The target is a bacterial putative toxin-antitoxin system toxin component of the PIN family.

Target sequence: MSADRPKIRAVFDCMVFLQGAARRESPAGACLLLVELEAVELYLSKEIIAEVRDVLTRPRVKQKFPALTEQLVDRFLAVLEKRAVLIPNVPRVFTYERDLKDEPYINLAIAAGASYLVSRDSDILDLRTPSRPDCDRLRNCAPRLQIVDPVAFLVELRRSEQSRY

Starting nanobody, numbered sequentially along the chain: QVQLQESGGGLVQAGGSLRLSCAASGSDSDISLAGWYRQAPGKEREFVAAIFRNGFALYADSVKGRFTISRDNAKNTVYLQMNSLKPEDTAVYYCAVLVLGVTIRSYWGQGTQVTVSS

Predicted starting complex, target first:
């Protein structure tokens, strides 16, 4: 029998993976630690794994973060794949013409029934703005999904921990 | 700044027990979440157990019923009681903590060796 409390269900955007891999003691690194300690249930898709690998191996990323060798990136992604829940077929139910490259993360969050999409991308964070038509469409697809940056995510986790007792 | 001091590892016979400790010292900050993971030679790192500030605990299936995680908030220390140890429990055990204070930080221990002989 597992614990009495369900894990927090989350999707992270690509920059959270990059920043967490590059700077373990950052807010993004703390988000990845939550996954390692199974306090957060992370969801992935094949498309997202491929994009994260591509981004983490770009020449300018290697220049900025020399410690992100191809070997370390391979190890990092293997660990993530083992820890995360892979959703094999993510339907494209939400279109985001403003930022097509972020659609896979949004659609994964919908398919997973995630509680959180964690991102520092301004286009993703703008989906929280109530006057925008894209916000209304997202609310229709995923009424319980919260879009937060890594710091806000960690604050929400702390608040959730305290409210249970 | 938080400093982690792990202790309690060692050599033990199968069926025996060990108690690991992870004491956090330094800054005036609260550990929100703490846990252990382990890595055996040639294997990937494996989650073992985690505990929230409020005492809610999570366990890997491989250790349920044998291992108990606990914390003493007054001492800022997290414990892992390991009973009914098996040779497959042999690994380096790492403590990890998340501090959600004024700044948000994670800290990792250096590891302590646990060896279970048959």
């Amino acid at each position: 029998m597992s614990a009495d409390r369900p894990k927090i269900r989350a999707v992270f955007d690509c920059m959270v993976f990059l920043q967490g891999a590059a700077r373990r003691e950052s807010p993004a690194g703390a988000c990845l630690l939550l996954v390692e300690l199974e306090a957060v249930e992370l969801y992935l898709s094949k498309e997202i794994i491929a994009e994260v690998r591509d981004v983490l191996t770009r020449p300018r990323v290697k220049q900025k973060f020399p410690a992100l060798t191809e070997q370390l990136v391979d190890r990092f992604l293997a660990v993530l794949e083992k820890r995360a829940v892979l959703i094999p077929n993510v339907p494209r139910v939400f279109t985001y013409e403003r930022d097509l490259k972020d659609e896979p993360y949004i659609n994964l969050a919908i398919a997973a029934g995630a509680s959180y999409l964690v991102s520092r991308d301004s286009d993703i964070l703008d989906l929280r703005t109530p006057s925008r038509p894209d916000c209304d469409r997202l609310r229709n697809c995923a009424p319980r999904l919260q879009i937060v940056d890594p710091v806000a995510f960690l604050v929400e986790l702390r608040r959730s921990e305290q409210s249970r007792y | 700044q938080v400093q982690l001091q792990e202790s309690g590892g060692g050599l033990v016979q199968a069926g025996g027990s060990l108690r690991l400790s992870c004491a956090a010292s330094g800054s005036d900050s609260d550990i929100s979440l703490a846990g252990w993971y382990r890595q055996a030679p040639g294997k990937e790192r494996e989650f073992v157990a985690a505990i929230f500030r409020n005492g809610f605990a999570l366990y890997a299936d491989s250790v349920k019923g044998r291992f108990t995680i606990s914390r003493d908030n007054a001492k800022n220390t997290v414990y892992l009681q390991m009973n009914s140890l098996k040779p497959e429990d042999t690994a380096v055990y790492y403590c990890a903590v998340l501090v959600l204070g004024v700044t948000i930080r994670s800290y990792w221990g250096q590891g302590t060796q646990v060896t279970v002989s048959s």

All structures and effects on binding described here are computer predictions, not measurements.

The first step changes the starting nanobody, the initial reference, with S32V in CDR1 and I104R in CDR3. The reference has no reliable pose on the target, so neither old residue has assignable contacts. Predicted affinity falls. The variant cannot be placed reliably either, which leaves the loss unexplained, and both changes are dropped.

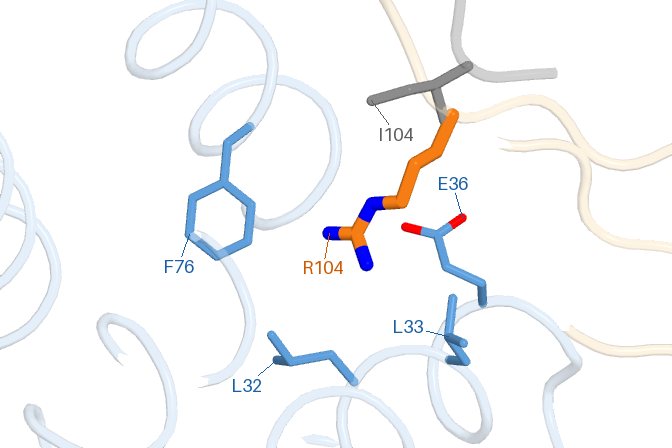
I104R near target L32, L33, E36 and F76, with the old binder laid onto the new pose (old side chain gray, new one orange, target residues blue). The close-ups each come from a single predicted structure, whose polar contacts are dashed; the text follows the consensus of the predictions, so the two can differ.

Next come L33K in CDR1 and A57M in CDR2, again replacing residues with no defined contacts. The pair is expected to reduce affinity and is set aside. The pose remains uncertain, and neither change can be singled out as the cause.

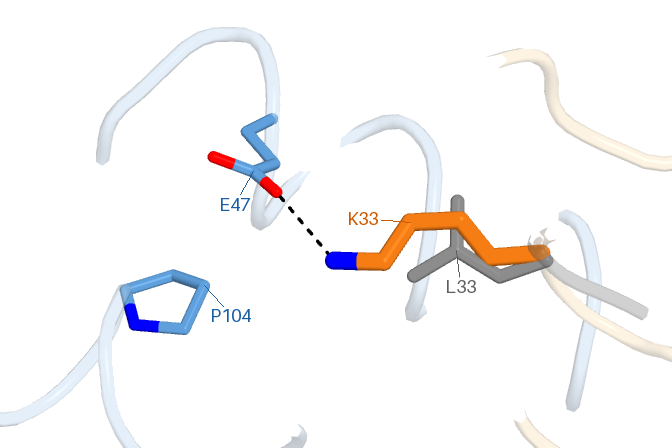
L33K near target E47 and P104, with the old binder laid onto the new pose.

A57V, made alone, gives the same CDR2 alanine a branched side chain. Predicted affinity is essentially unchanged. There is still no dependable pose to interpret, and A57 stays.

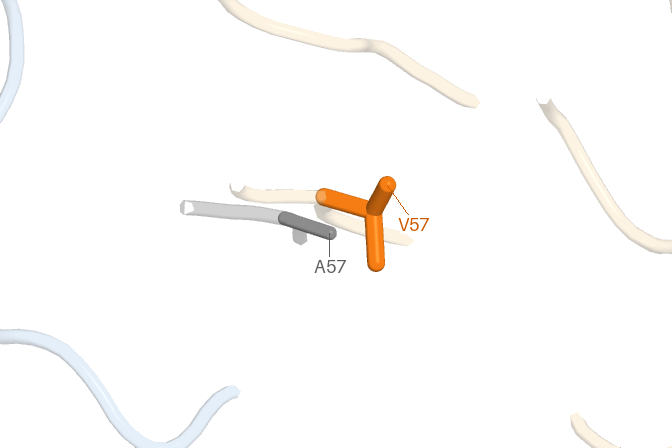
A57V, with no target residue close enough to be drawn.

The following step combines F52A and L58Y in CDR2 with A96W and V97I in CDR3, all at positions whose contacts are still undefined. The set is computed to be unfavorable. Without a settled pose the loss cannot be traced to any one change, and the starting design remains the reference.

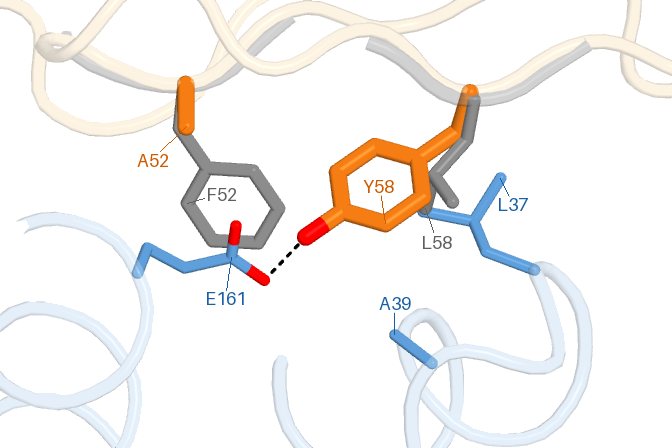
L58Y and F52A near target L37, A39 and E161, with the old binder laid onto the new pose.

N54S shortens a polar CDR2 residue that likewise has no assignable partner. Predicted affinity rises, and the variant becomes the reference. The nanobody now has a well-defined pose, in which S54 hydrogen bonds to target E161 through both side chain and backbone and rests against target Y165. A short hydroxyl side chain probably lets the loop sit close to the carboxylate.

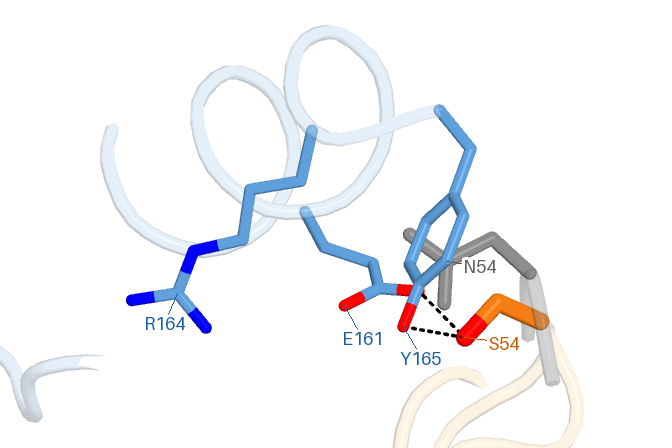
N54S with target E161, R164 and Y165.

D30E in CDR1 is then paired with F52W in CDR2. D30 has no stable contact, while F52 lies against target A39 and E161. The pair is expected to enhance affinity and is carried forward. W52 keeps both contacts and also reaches target L34, whereas E30 finds no steady partner in this model. Binder S54 loses its backbone bond to target E161, and binder E44 leaves target A78. The larger ring plausibly covers more surface, though this step does not separate the two changes.

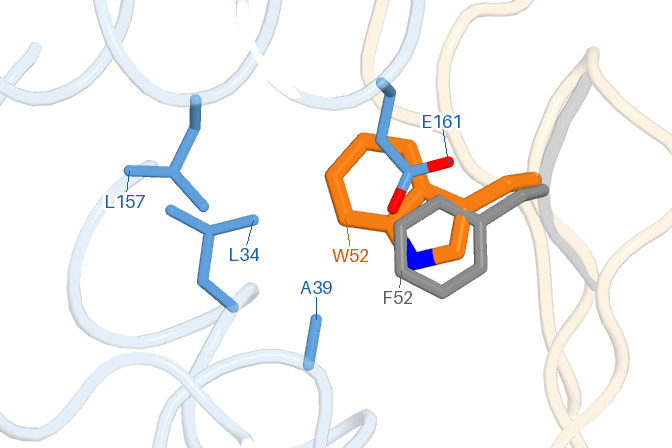
F52W with target L34, A39, L157 and E161.

G101M adds a side chain at a CDR3 glycine that only grazes target R158. Predicted affinity falls sharply, so G101 stays. The methionine makes no more than the same faint contact. The contacts do not explain the loss, but the loop may need a backbone conformation that glycine adopts most easily.

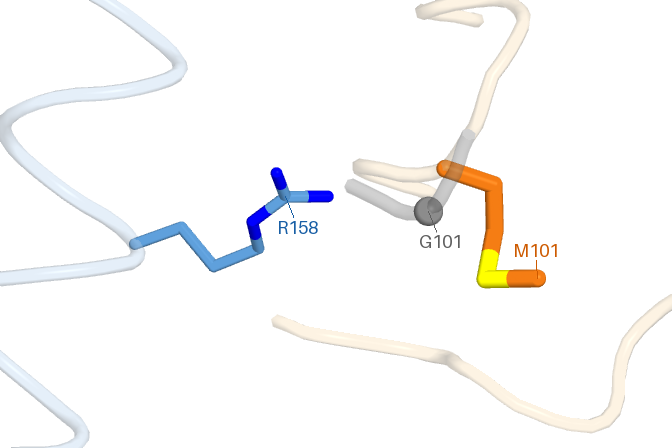
G101M with target R158.

A96I enlarges a CDR3 residue that lightly touches target L33 and L37. The change is computed to be unfavorable and is not kept. I96 packs against target L33 but no longer touches L37. Its branched side chain may be too bulky for the base of the loop.

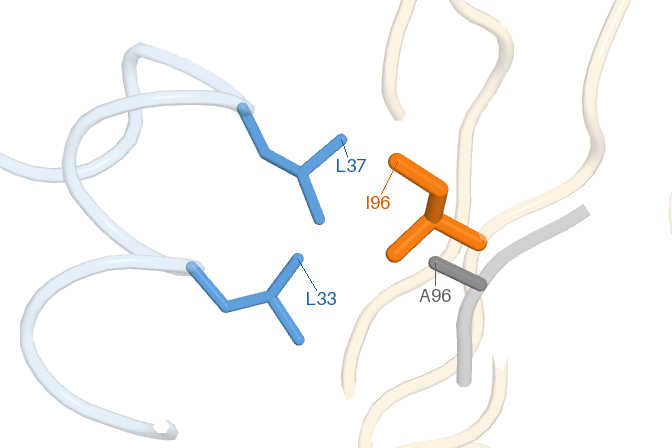
A96I with target L33 and L37.

L98Y replaces a CDR3 leucine that sits against target A30 and L34. Predicted affinity decreases steeply, and the reference is unchanged. The variant no longer has a reliable pose. A likely reading is that this nonpolar patch of helix fits leucine but cannot accommodate a longer, rigid ring with a hydroxyl.

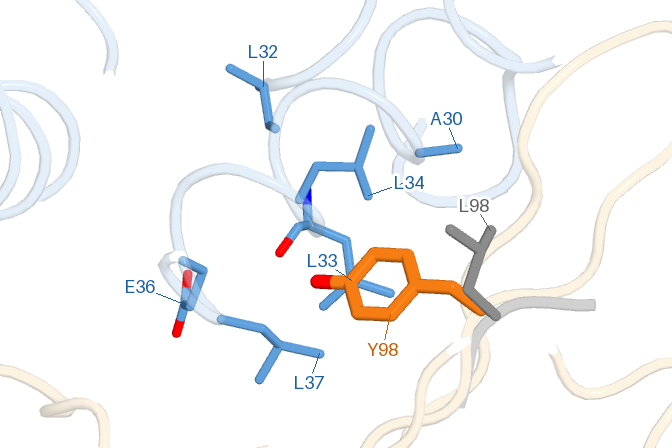
L98Y near target A30, L32, L33, L34, E36 and L37, with the variant laid onto the earlier design's pose.

L58N makes a CDR2 position polar where the leucine brushes target L37, E38 and A39. Predicted affinity increases, giving a new reference. N58 retains only a faint contact with target E38, and binder W52 loses its contact with target L34. No new interaction accounts for the gain, although an amide may suit a partly exposed spot beside a glutamate better than leucine does.

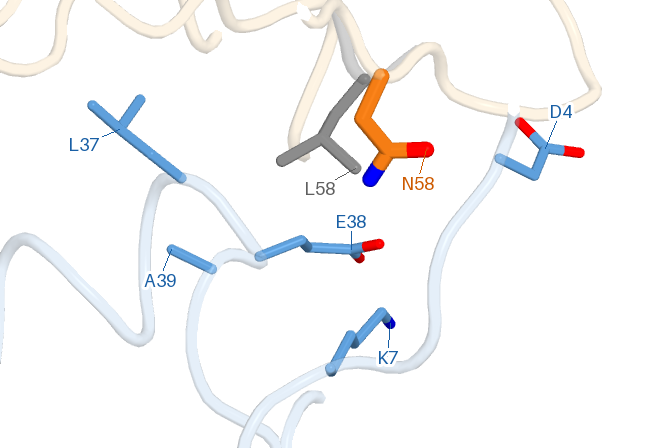
L58N with target D4, K7, L37, E38 and A39.

W52I and A96G shrink two side chains together. At this point W52 packs against target A39 and E161, and A96 against target L33. The pair is expected to reduce affinity greatly and is discarded. I52 only skims target R5 and E161, and G96 has no stable contact. Binder R45 also loses its salt bridge to target E36 and moves away from target R83, while binder S54 loses its hydrogen bond to target E161. Removing packing at both sites probably loosens the whole interface, but the share of each change is unknown.

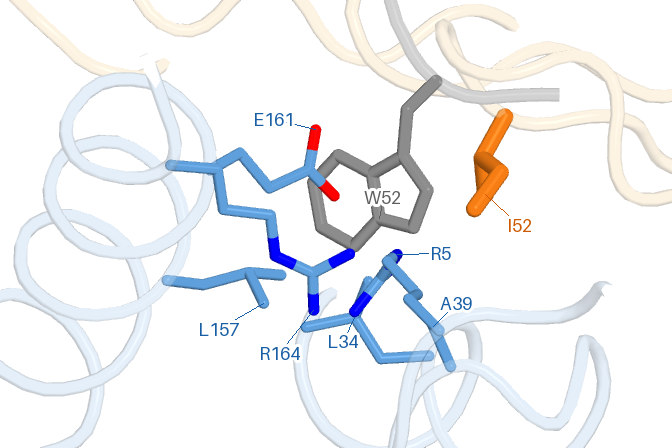
W52I with target R5, L34, A39, L157, E161 and R164.

A57G removes a CDR2 methyl group from a residue in marginal contact with target S2. Predicted affinity holds about level, and A57 is retained. The glycine backbone hydrogen bonds to target S2 and binder K64 forms a salt bridge with target D4, but binder F56 comes off target A3. Contacts with the target's N-terminal segment seem to be exchanged with little net effect.

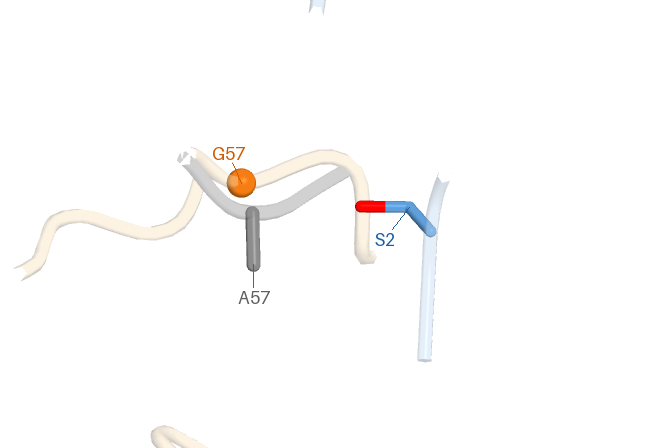
A57G with target S2.

F56M replaces the neighboring ring, which lies along target A3, D4 and R5. The change is computed to be roughly neutral, so F56 stays. M56 packs against target R5 and Y165, suggesting that a flexible nonpolar chain can find comparable contacts here.

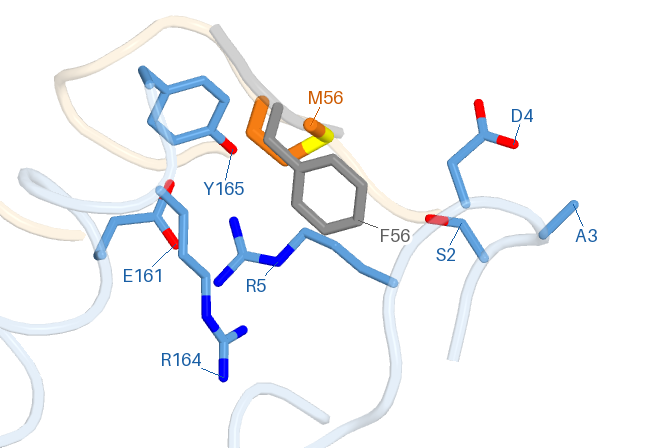
F56M with target S2, A3, D4, R5, E161, R164 and Y165.

L100F changes a CDR3 leucine that packs against target L154 and R158 and hydrogen bonds to R158 through its backbone. Predicted affinity rises, and this becomes the reference. F100 keeps the packing and extends it to target V155, although the backbone bonds from binder positions 100 and 101 to R158 are gone. Elsewhere binder A50 meets target L37, and binder S106 gains a backbone bond with target E25 and contact with target L33. Binder L98 leaves target L34, and binder R45 draws away from the like charge of target R83. The ring probably covers the nonpolar face of this helix more fully than leucine.

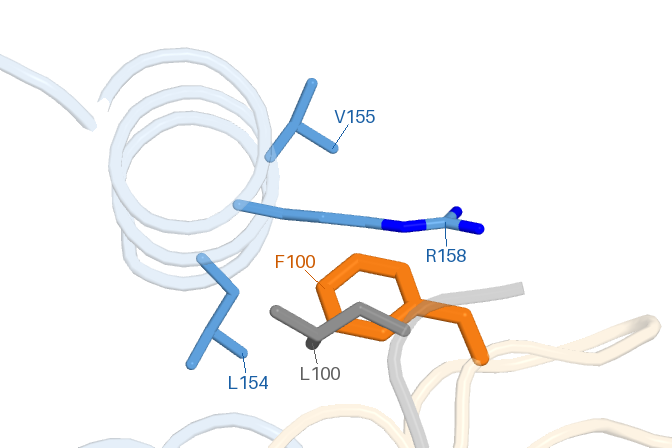
L100F with target L154, V155 and R158.

The next step makes S29I and S32L in CDR1 with T103D and S106A in CDR3. S29 and T103 have no steady partners, and S32 just reaches target R158. S106 hydrogen bonds to the backbones of target R24 and E25 and packs against target A30 and L33. The set is expected to enhance affinity, and all four changes are kept. Binder L32 now lies against target R158 and E161, while I29 and D103 remain without stable contacts. A106 gives up the bond to R24 but keeps the rest. Binder R53 gains a hydrogen bond to the backbone of target R158, binder E44 meets target K82, and binder R45 is again near target R83. Leucine packing along long charged side chains is a plausible contributor, but no change is isolated.

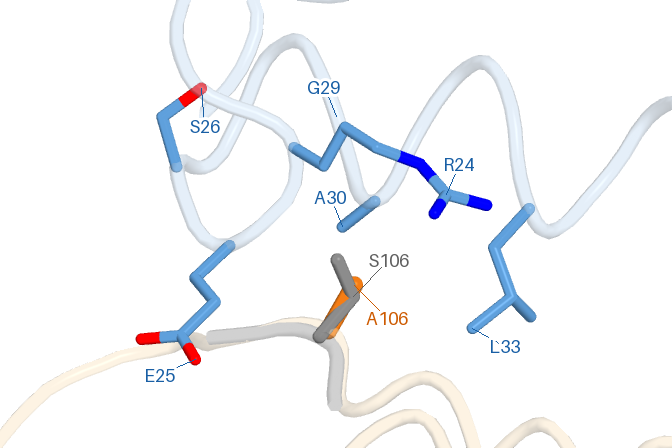
S106A with target R24, E25, S26, G29, A30 and L33.

W52M replaces the tryptophan, which now rests on target R5, A39 and E161. Predicted affinity decreases, and W52 stays. M52 packs against target L157 and E161, binder L32 gains target L157, and binder L33 gains target L34 and A39. However, binder R53 moves away from target R158, losing its hydrogen bond there and its salt bridge to target E161. The broad ring may both fill this site and keep the adjacent arginine in position.

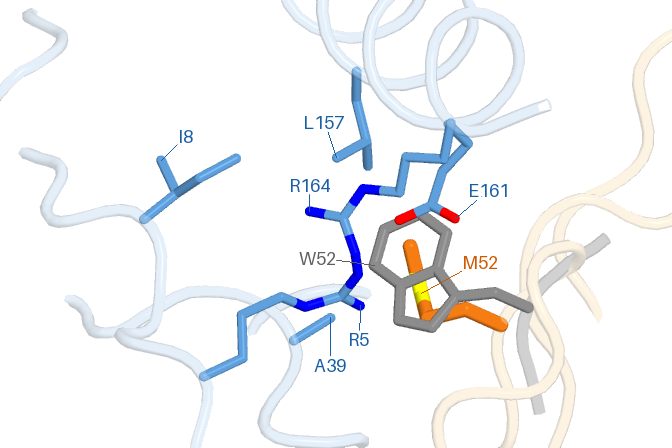
W52M with target R5, I8, A39, L157, E161 and R164.

L32I and L33F alter adjacent CDR1 leucines, the former packed against target R158 and E161 and the latter against target L37. Predicted affinity barely moves, and neither change is adopted. F33 spreads over target L33, L34, L37 and A39, and binder E44 forms a salt bridge with target K82. Meanwhile I32 keeps only target R158, binder W52 loses target A39, and binder R53 loses its bonds to target R158 and E161. The gains and losses appear to cancel.

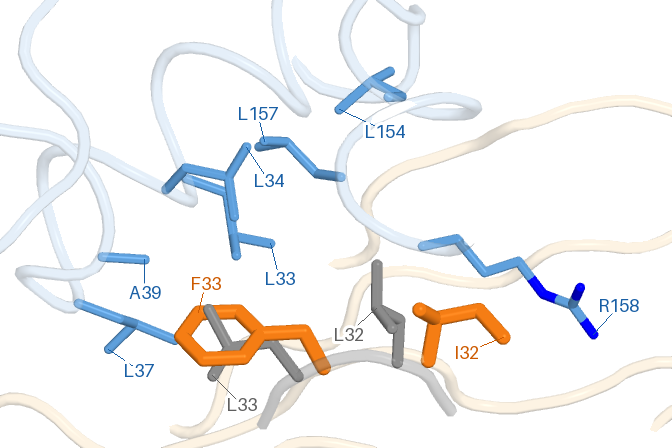
L33F and L32I with target L33, L34, L37, A39, L154, L157 and R158.

S54D puts a negative charge on the CDR2 residue whose side chain and backbone hydrogen bond to target E161. The change is computed to make little difference, so S54 remains. D54 keeps the backbone bond and forms a salt bridge with target R5, but it also presses against the like charge of E161. Binder R53 gains packing on target E161, and binder F56 trades target Y165 for S2. Repulsion probably offsets the new attraction.

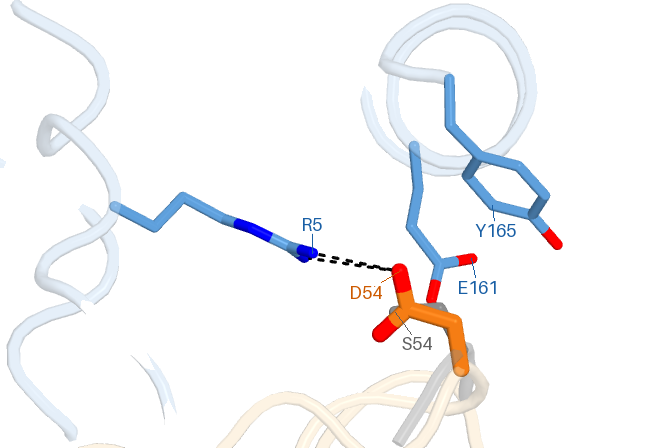
S54D with target R5, E161 and Y165.

The best design overall carries S29I, D30E, S32L, F52W, N54S, L58N, L100F, T103D and S106A. Its predicted affinity is far above that of the start, and its interface is modelled with confidence.

Final sequence: QVQLQESGGGLVQAGGSLRLSCAASGSDIEILLAGWYRQAPGKEREFVAAIWRSGFANYADSVKGRFTISRDNAKNTVYLQMNSLKPEDTAVYYCAVLVFGVDIRAYWGQGTQVTVSS

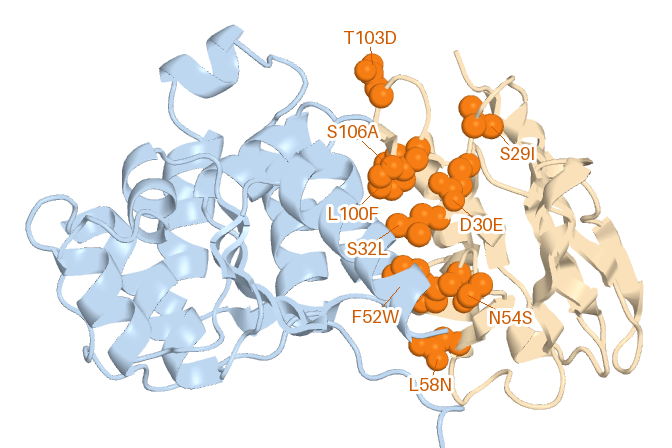
The whole final complex, with the target pale blue, the binder pale orange and side chains that differ from the start as orange spheres.

The predictions favor a binder that covers two helical surfaces of this target. On the one running from target A30 to L37, binder L33, F47, A50, A96, L98 and A106 supply nonpolar packing, with alanine preferred to isoleucine at 96 and leucine strongly preferred to tyrosine at 98. Framework Y37, R45 and W108 surround target E36, with R45 forming a salt bridge.

On the helix from target L154 to Q162, the predictions favor phenylalanine at binder position 100, and the best design adds packing from binder L32 and I104. Charged and polar partners complete this side. In the final model binder E30 pairs with target R158, binder R53 pairs with target E161, and the small hydroxyl of binder S54 also bonds to E161. Between the helices, position 52 does best with a large aromatic ring, while nearby 58 favors asparagine over leucine.

The changes to avoid are a long side chain in place of binder G101, extra bulk at 96 or 98, and loss of the ring at 52. New contacts bring no predicted benefit in the variants that also break the bonds of binder R53 or put an acid beside target E161, and binder positions 56 and 57, facing the target's N-terminus, appear tolerant but offer little to gain.